# Editing a minibinder against the ferric uptake regulation protein

The target was the ferric uptake regulation protein: MAARATLTKNQQKVLEKLEAATGPLSAYTLLDQLRDEGFRAPLQVYRALESLMKDGFVHRLESLNAFVACSEPHDHSHHNHRMTAFAICDTCGQVTEISDETIGKRLDDWVGSTGFVAKKAVIEFRGTCAKCAAIAA

The starting binder was this sequence: SAARRRAIREQARENAEDLMEMLEGADSLSLIKMIYNFYLEMMEKFVKDMEELKPYGRRIERRIREAERREQ

The two are predicted to dock like this:
Amino acid sequence: MAARATLTKNQQKVLEKLEAATGPLSAYTLLDQLRDEGFRAPLQVYRALESLMKDGFVHRLESLNAFVACSEPHDHSHHNHRMTAFAICDTCGQVTEISDETIGKRLDDWVGSTGFVAKKAVIEFRGTCAKCAAIAA
Amino acid sequence: SAARRRAIREQARENAEDLMEMLEGADSLSLIKMIYNFYLEMMEKFVKDMEELKPYGRRIERRIREAERREQ
């Protein structure tokens, strides 16, 4: 709550749209949906998104060039070296955030054993969620 | 509706001009690619038949090629 209270008006509006969405939203879609909220130019959306991502409220889905609200935003305000992965349903747009210290540590150890110094990891699964798979069957 | 389609096309023209202003100040391949992704979505999902906006795409593509050459 306190970290969210420091957000600017534009940042709050973008975050609220992402929280209300049923799936990830692109910067273009955010601008379109926020037109009546004082957003007029793409730069306004990108500036808000950059701040929200820096502060851990929003994640970018690299495979979709779209954005999702973080399911545990307060944990990310005190960021540590956790791995975060995403499972994205291509049918309904549902995104499940997966965060696990054990898997993250094993990946860090594995990469580190090669001498590579990793600064970022992106893990995204594309597929069909259980709900959509059951409907298709 | 015709009115909604007209409004979308007018907004697309404004967005394209704003993207060109951002492109002029852009100094990284990453930012230029983000500008391009916005443009592509605008053209594909909402205004794909606007011929007048295609030159903007070509300008962005040229800037990407130039930035890629610098990083080689």

Every structure and effect described here came from a computational model, so these are plausible predictions that no experiment has checked.

## Around target Tyr28 and Pro42

We begin with p.Asn15Ile + p.Met42Tyr, for which predicted binding was weaker than for the starting binder. On the binder's first helix, Asn15 had only grazed target Tyr28, Leu31, Arg40 and Pro42, while Met42, on the second helix, had rested against target Tyr28. The variant had no reliable placement on the target. A stiff aromatic ring may have fitted poorly where flexible methionine had been, but either edit could have been responsible.

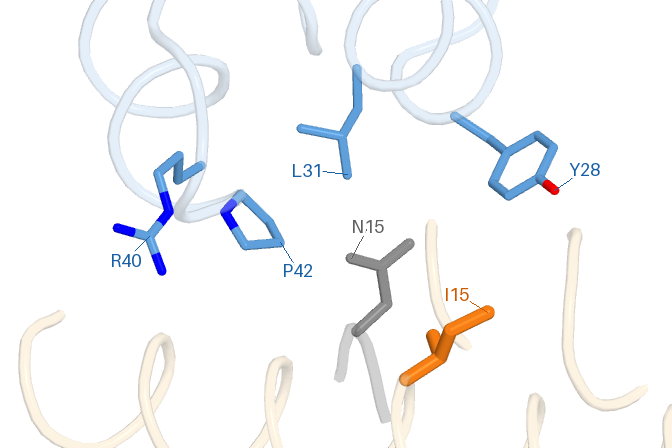
The p.Asn15Ile edit near target Tyr28, Leu31, Arg40 and Pro42, with the old side chain gray, the new one orange and target residues blue. Here and below, any dashes link polar atoms that lie close in one sampled model; the description keeps to bonds found in a majority of the models.

Next came p.Met34Gln + p.Phe38Leu, and predicted binding was again weaker. Both positions lay on the binder's second helix. Met34 had packed against target Tyr46 and formed a backbone hydrogen bond with it, and Phe38 had sat among target Ala27, Tyr28, Leu31, Pro42 and Tyr46. The model could not dock the variant with confidence, perhaps because a polar amide and a smaller side chain covered this greasy patch less well.

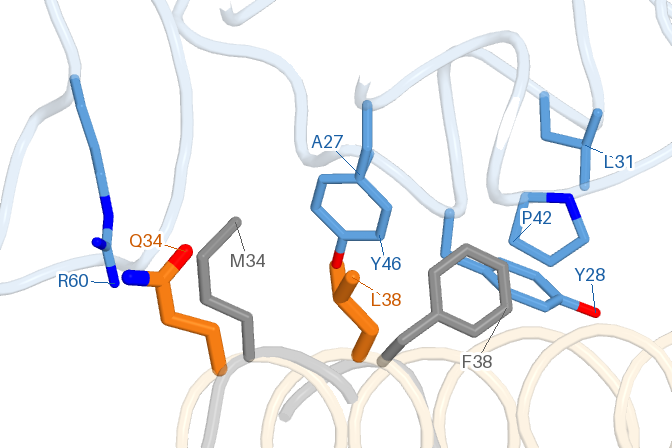
The p.Met34Gln + p.Phe38Leu variant laid onto the earlier design's pose, with target Ala27, Tyr28, Leu31, Pro42 and Tyr46.

With p.Phe46Asn, predicted binding became much stronger. Binder Phe46 had packed against target Tyr28; the asparagine hydrogen-bonded to that tyrosine instead, and binder Lys45 now leaned on it too. Tyrosine offers both a ring and a polar hydroxyl, and a small polar partner apparently suited this spot better than another ring. This design became the current lead.

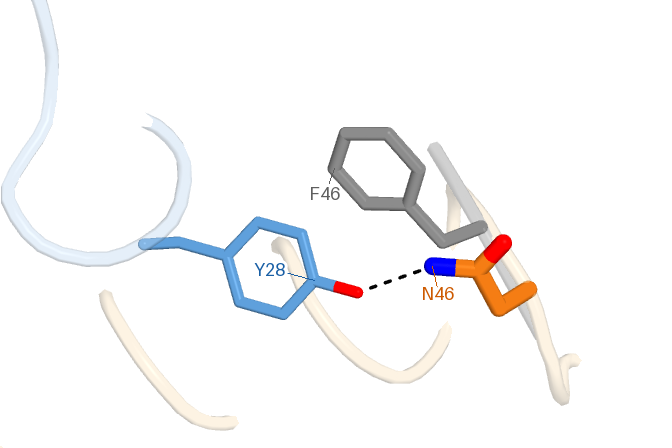
The p.Phe46Asn edit beside target Tyr28.

The charge reversal p.Glu41Lys made predicted binding much weaker. In the current lead, binder Glu41 hydrogen-bonded to target Ser26 and Thr29 and lay against Tyr28. A carboxylate accepts hydrogen bonds from hydroxyl groups, whereas lysine's ammonium group can only donate them. That mismatch probably explains why no dependable pose remained.

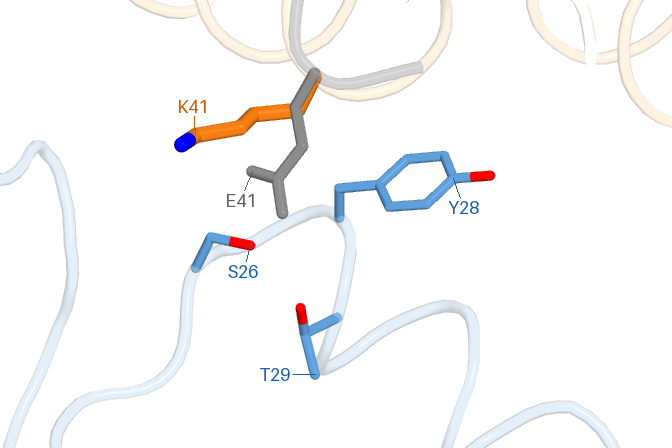
The p.Glu41Lys edit with target Ser26, Tyr28 and Thr29.

For p.Met22Val + p.Met42Leu, predicted binding was also far weaker. Binder Met22 had reached from the first helix to target Pro42, Leu43 and Tyr46, and binder Met42 had touched target Tyr28. Both replacements were hydrophobic, yet the complex became uncertain. Shorter, branched side chains may have lacked methionine's reach, although the two edits could not be separated.

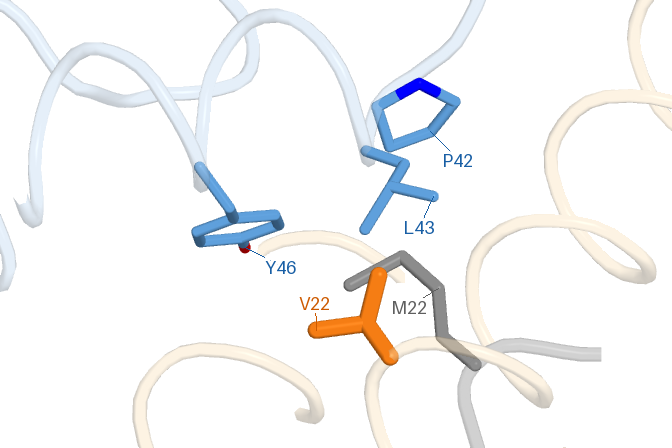
The p.Met22Val edit facing target Pro42, Leu43 and Tyr46.

The design p.Leu19Ile + p.Phe38Tyr + p.Glu41Asp gave much weaker predicted binding, with no trustworthy pose. Each edit looked mild on paper. But isoleucine moved the branch point of a side chain touching target Pro42, tyrosine added a hydroxyl to the ring in the hydrophobic patch, and aspartate shortened the reach toward target Ser26 and Thr29. Any of these could have spoiled a close fit.

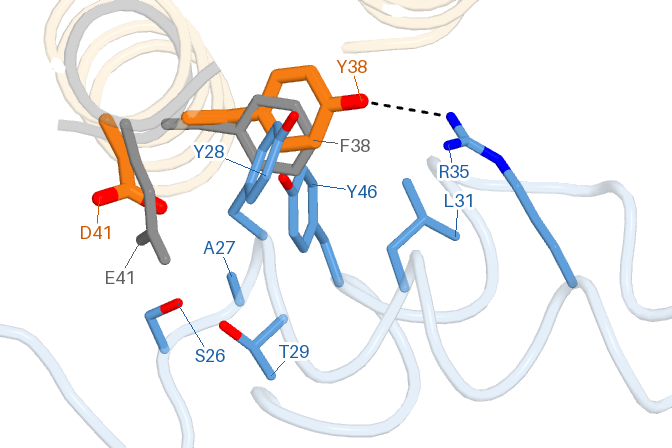
The p.Phe38Tyr and p.Glu41Asp edits among target Ser26, Ala27, Tyr28, Thr29, Leu31 and Tyr46.

## The rim, from target Asn65 to Asp32

After p.Leu19Met + p.Asn37Ser, predicted binding was much weaker. Binder Ser37 kept the hydrogen bond and packing that Asn37 had made with Asn65, on a target strand. Binder Met19, however, held no lasting contact, whereas Leu19 had rested on target Pro42. That points toward position 19 as the likelier cause, without proving it.

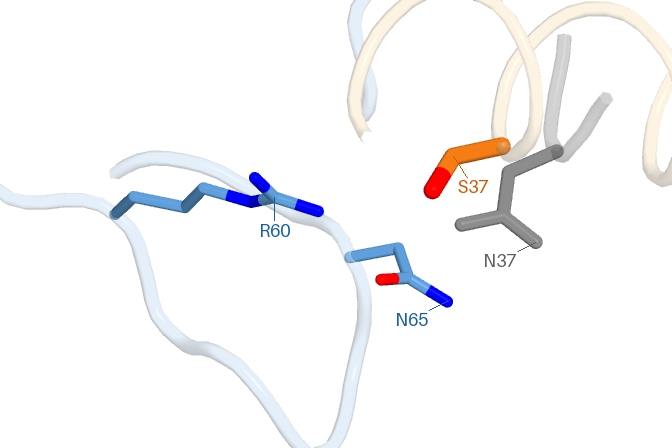
The p.Asn37Ser edit near target Arg60 and Asn65.

Predicted binding was far weaker for p.Ser30Asn + p.Asn37Arg + p.Phe38Tyr, and the model settled on no clear arrangement. Binder Ser30 had just brushed target Arg60, and Asn37 had bonded to target Asn65. A long, positive arginine may have been unwelcome near target Arg60, but this design also repeated the tyrosine in the hydrophobic patch, so the cause stayed open.

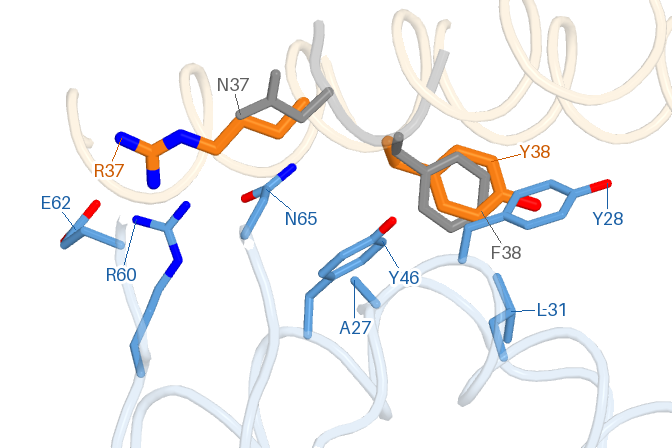
The p.Asn37Arg and p.Phe38Tyr edits with target Tyr28, Tyr46, Arg60 and Asn65.

On its own, p.Asn15His left predicted binding much weaker. Binder Asn15 had lightly touched target Leu31, Arg40 and Pro42, and the larger histidine packed against target Tyr28 and Asp32. The contacts did not explain the loss, and they remind us that firmer contact need not mean a better design.

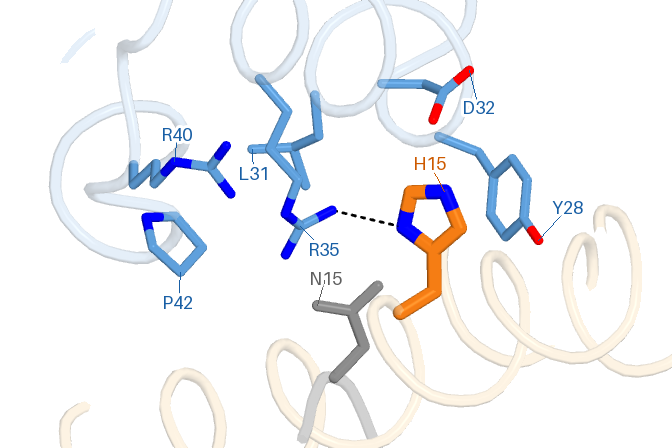
The p.Asn15His edit among target Tyr28, Leu31, Asp32, Arg40 and Pro42.

Then came p.Ser30Asp + p.Lys33Arg, with stronger predicted binding. Where binder Ser30 had hardly reached target Arg60, Asp30 formed salt bridges with target Arg60 and Lys120, despite lying near the like charge of target Glu62. Binder position 33 had no persistent target contact before or after. Charge pairing was thus the plausible explanation, though it was not tested alone. Both edits went into the current lead.

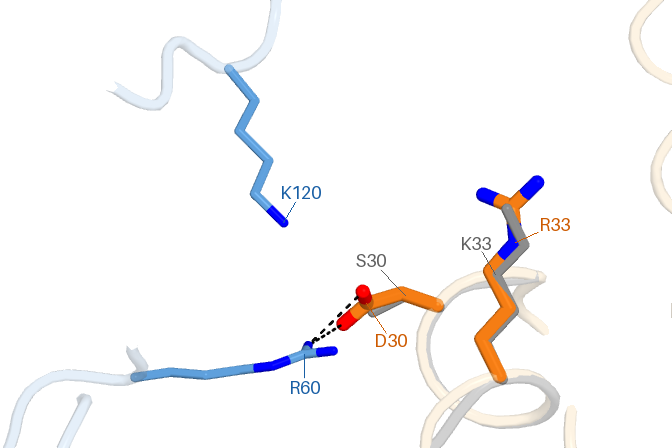
The p.Ser30Asp + p.Lys33Arg edits with target Arg60 and Lys120.

## The patch between target Ala27 and Tyr46

The single edit p.Phe38Gln produced much weaker predicted binding. The binder's ring had lain against target Ala27, Tyr28, Leu31, Pro42 and Tyr46, and with glutamine there was no convincing pose. Here position 38 was isolated, and the result suggested that a flexible polar amide could not replace a broad, nonpolar ring face.

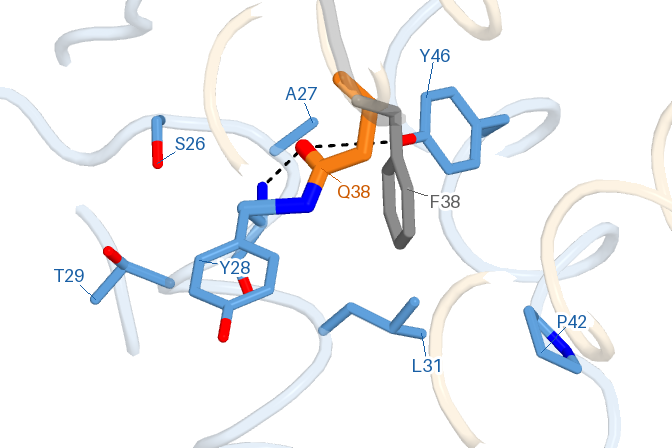
The p.Phe38Gln edit surrounded by target Ala27, Tyr28, Leu31, Pro42 and Tyr46.

With p.Asp18Arg + p.Phe38Val, predicted binding was likewise far weaker, and the placement was unresolved. Binder Asp18 had touched target Ala41 and Pro42, and arginine brought more bulk and the opposite charge to that loop edge. Valine kept position 38 nonpolar but was probably too small to span the patch. Either edit could have contributed.

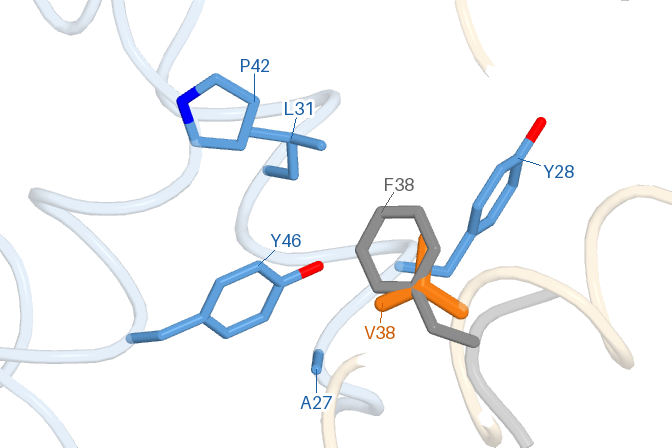
The p.Phe38Val edit with target Ala27, Tyr28, Leu31, Pro42 and Tyr46.

For p.Asn15His + p.Met34Trp + p.Lys54Arg, predicted binding was stronger. Binder Met34 had touched target Tyr46 and Arg60, with a backbone hydrogen bond to the tyrosine. Trp34 gave up that bond and the arginine contact but spread across target Ala27, Pro42, Val45 and Tyr46. Binder His15 now packed against target Leu31, while position 54, on the third helix, stayed clear of the target.

The neighbors adjusted as well. Binder Leu31 gained contact with target Tyr46 as binder Phe38 lost it, binder Glu41 packed against target Ser26, and binder Asp30 lost its salt bridge to target Arg60. Since histidine alone had been harmful earlier, the broad tryptophan ring was the likeliest source of the gain, though it was not isolated. The current lead took all three edits.

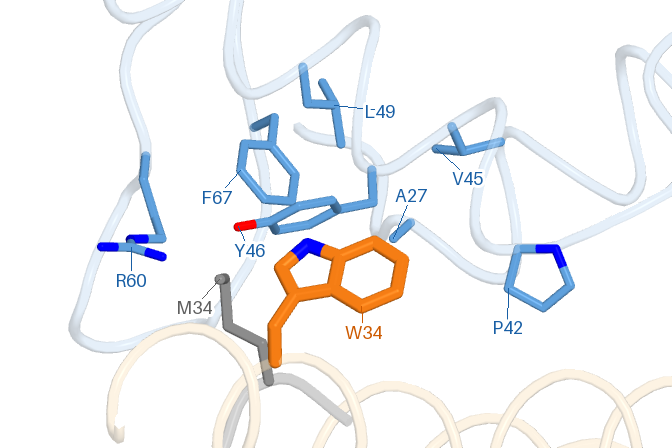
The p.Met34Trp edit with target Ala27, Pro42, Val45, Tyr46 and Arg60.

## Beside target Asn65 and Tyr46

After p.Asn37Leu, predicted binding was essentially unchanged. The binder's leucine still packed against target Asn65 but could not make asparagine's hydrogen bond. Binder Trp34 also lost touch with target Val45, and binder Glu41 stopped packing against target Ser26. The bond to Asn65 therefore seemed dispensable, and the current lead kept its asparagine.

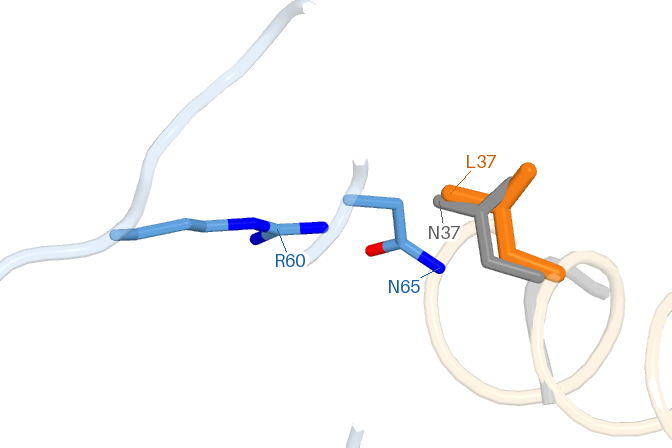
The p.Asn37Leu edit next to target Arg60 and Asn65.

The edit p.Leu31Lys also left predicted binding about the same. The binder's lysine lay against target Tyr46 as its leucine had, although binder Glu41 again lost its packing against target Ser26. Lysine's hydrocarbon stem can cover a ring while its charged tip stays in water, which may explain the tolerance. The edit was not carried forward.

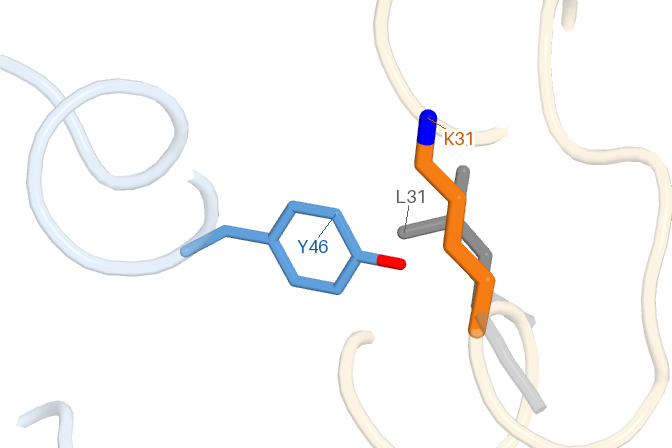
The p.Leu31Lys edit beside target Tyr46.

## Across the face from target Tyr28 to Pro42

With p.Phe38Met + p.Lys45Ser, predicted binding was much weaker. Binder Met38 reached the same target residues as the ring had, namely Ala27, Tyr28, Leu31 and Pro42, but binder Ser45 scarcely met target Tyr28, where Lys45 had packed. Binder His15 moved against that tyrosine, and the hydrogen bonds from binder Glu41 to target Ser26 and from binder Asn46 to target Tyr28 disappeared. Either edit might have loosened this polar network.

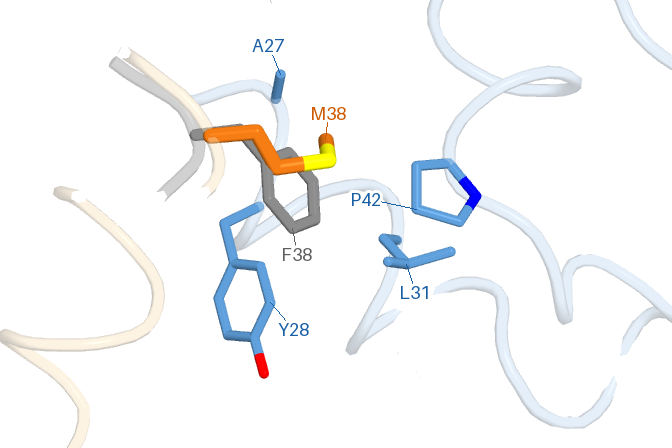
The p.Phe38Met edit among target Ala27, Tyr28, Leu31 and Pro42.

The design p.Leu19Phe + p.Phe38Ala had weaker predicted binding. Binder Ala38 retained only target Tyr28, and binder Phe19 left target Pro42 to skim Tyr28 and Leu31. Binder Met22 lost target Tyr46, while binder Trp34 lost target Pro42 and Val45. Meanwhile, binder Glu14 formed a salt bridge with target Arg35, and binder His15 packed against target Tyr28 and hydrogen-bonded to Asp32. These new contacts may have softened the loss, but they did not appear to replace the hydrophobic packing.

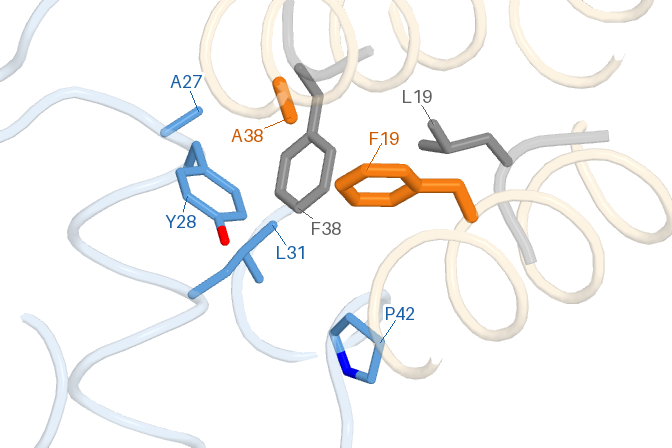
The p.Leu19Phe + p.Phe38Ala edits with target Ala27, Tyr28, Leu31 and Pro42.

Predicted binding was weaker for p.Asp18Glu + p.Trp34Met. Binder Glu18 kept the contact with target Pro42 and added Ala41. Binder Met34 regained its backbone hydrogen bond to target Tyr46 and its contact with Arg60, but lacked tryptophan's coverage of target Ala27, Pro42 and Val45. Binder Phe38 returned to target Tyr46, binder Leu31 left it, and binder Glu41 no longer packed against target Ser26. This supported a role for tryptophan, with the caveat that position 18 had changed too.

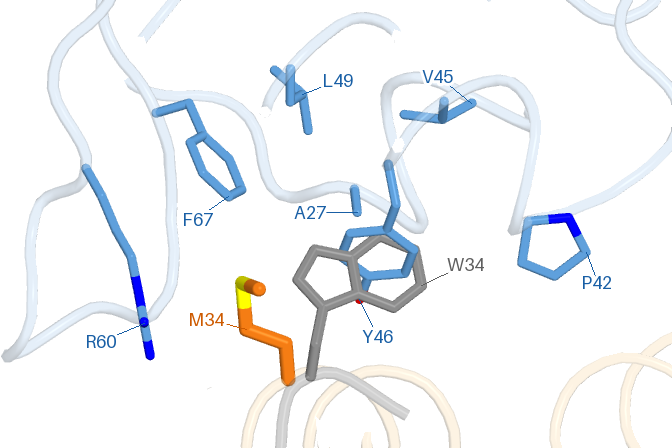
The p.Trp34Met edit with target Ala27, Pro42, Val45, Tyr46 and Arg60.

For p.Met22Tyr + p.Phe38Asp + p.Asn46Leu, predicted binding was far weaker, and no credible pose emerged. Tyrosine put a rigid ring where binder Met22 had fitted against target Pro42, Leu43 and Tyr46. Aspartate placed a charge at the position facing the nonpolar patch, and leucine could not make binder Asn46's hydrogen bond to target Tyr28. Each was a plausible liability.

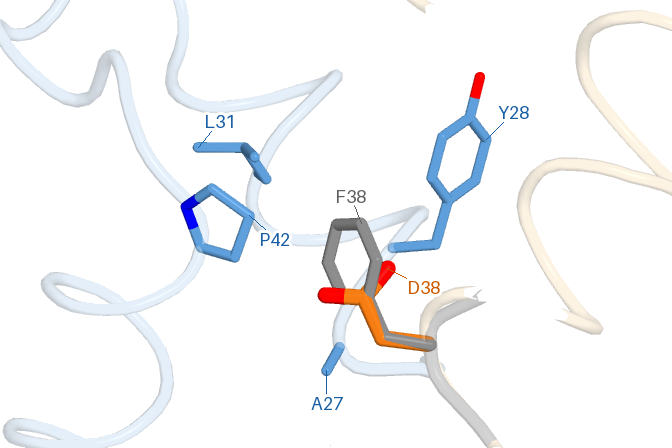
The p.Phe38Asp edit, from the variant laid onto the earlier design's pose, with target Ala27, Tyr28, Leu31 and Pro42.

## What this target wanted from a binder

The best design overall carried p.Asn15His + p.Ser30Asp + p.Lys33Arg + p.Met34Trp + p.Phe46Asn + p.Lys54Arg. Its predicted binding was much stronger than the starting binder's, and its interface was modelled with confidence.

Its sequence was: SAARRRAIREQAREHAEDLMEMLEGADSLDLIRWIYNFYLEMMEKNVKDMEELRPYGRRIERRIREAERREQ

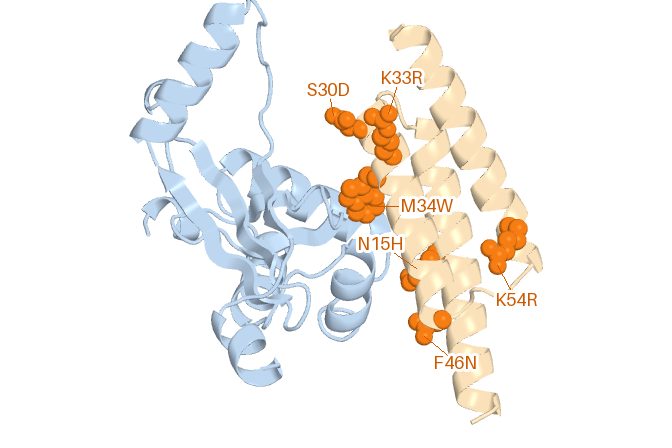
The whole final complex, with the target pale blue, the binder pale orange and side chains that differ from the start as orange spheres.

So what did the predictions favor? At the center, they favored large nonpolar rings on the binder's second helix: Phe38 against target Ala27, Tyr28, Leu31 and Pro42, and probably Trp34 against target Ala27, Pro42, Val45 and Tyr46. From the first helix, binder Leu19 and Met22 completed the hydrophobic cover around target Pro42, though they were only ever changed alongside other positions.

Around target Ser26 and Tyr28, the predictions favored hydrogen-bonding partners, namely glutamate at binder position 41 and asparagine at 46, with binder Met42 and Lys45 lying against the tyrosine. The binder's edges were less clear-cut. Position 31 tolerated lysine and position 37 leucine, histidine at 15 depended on its context, and aspartate at 30 came with a gain, although its salt bridge to target Arg60 did not last.

The predictions argued against a positive charge at binder position 41, a return to phenylalanine at 46, and replacing Phe38. Every design that altered that ring had weaker predicted binding, although only glutamine was tested alone.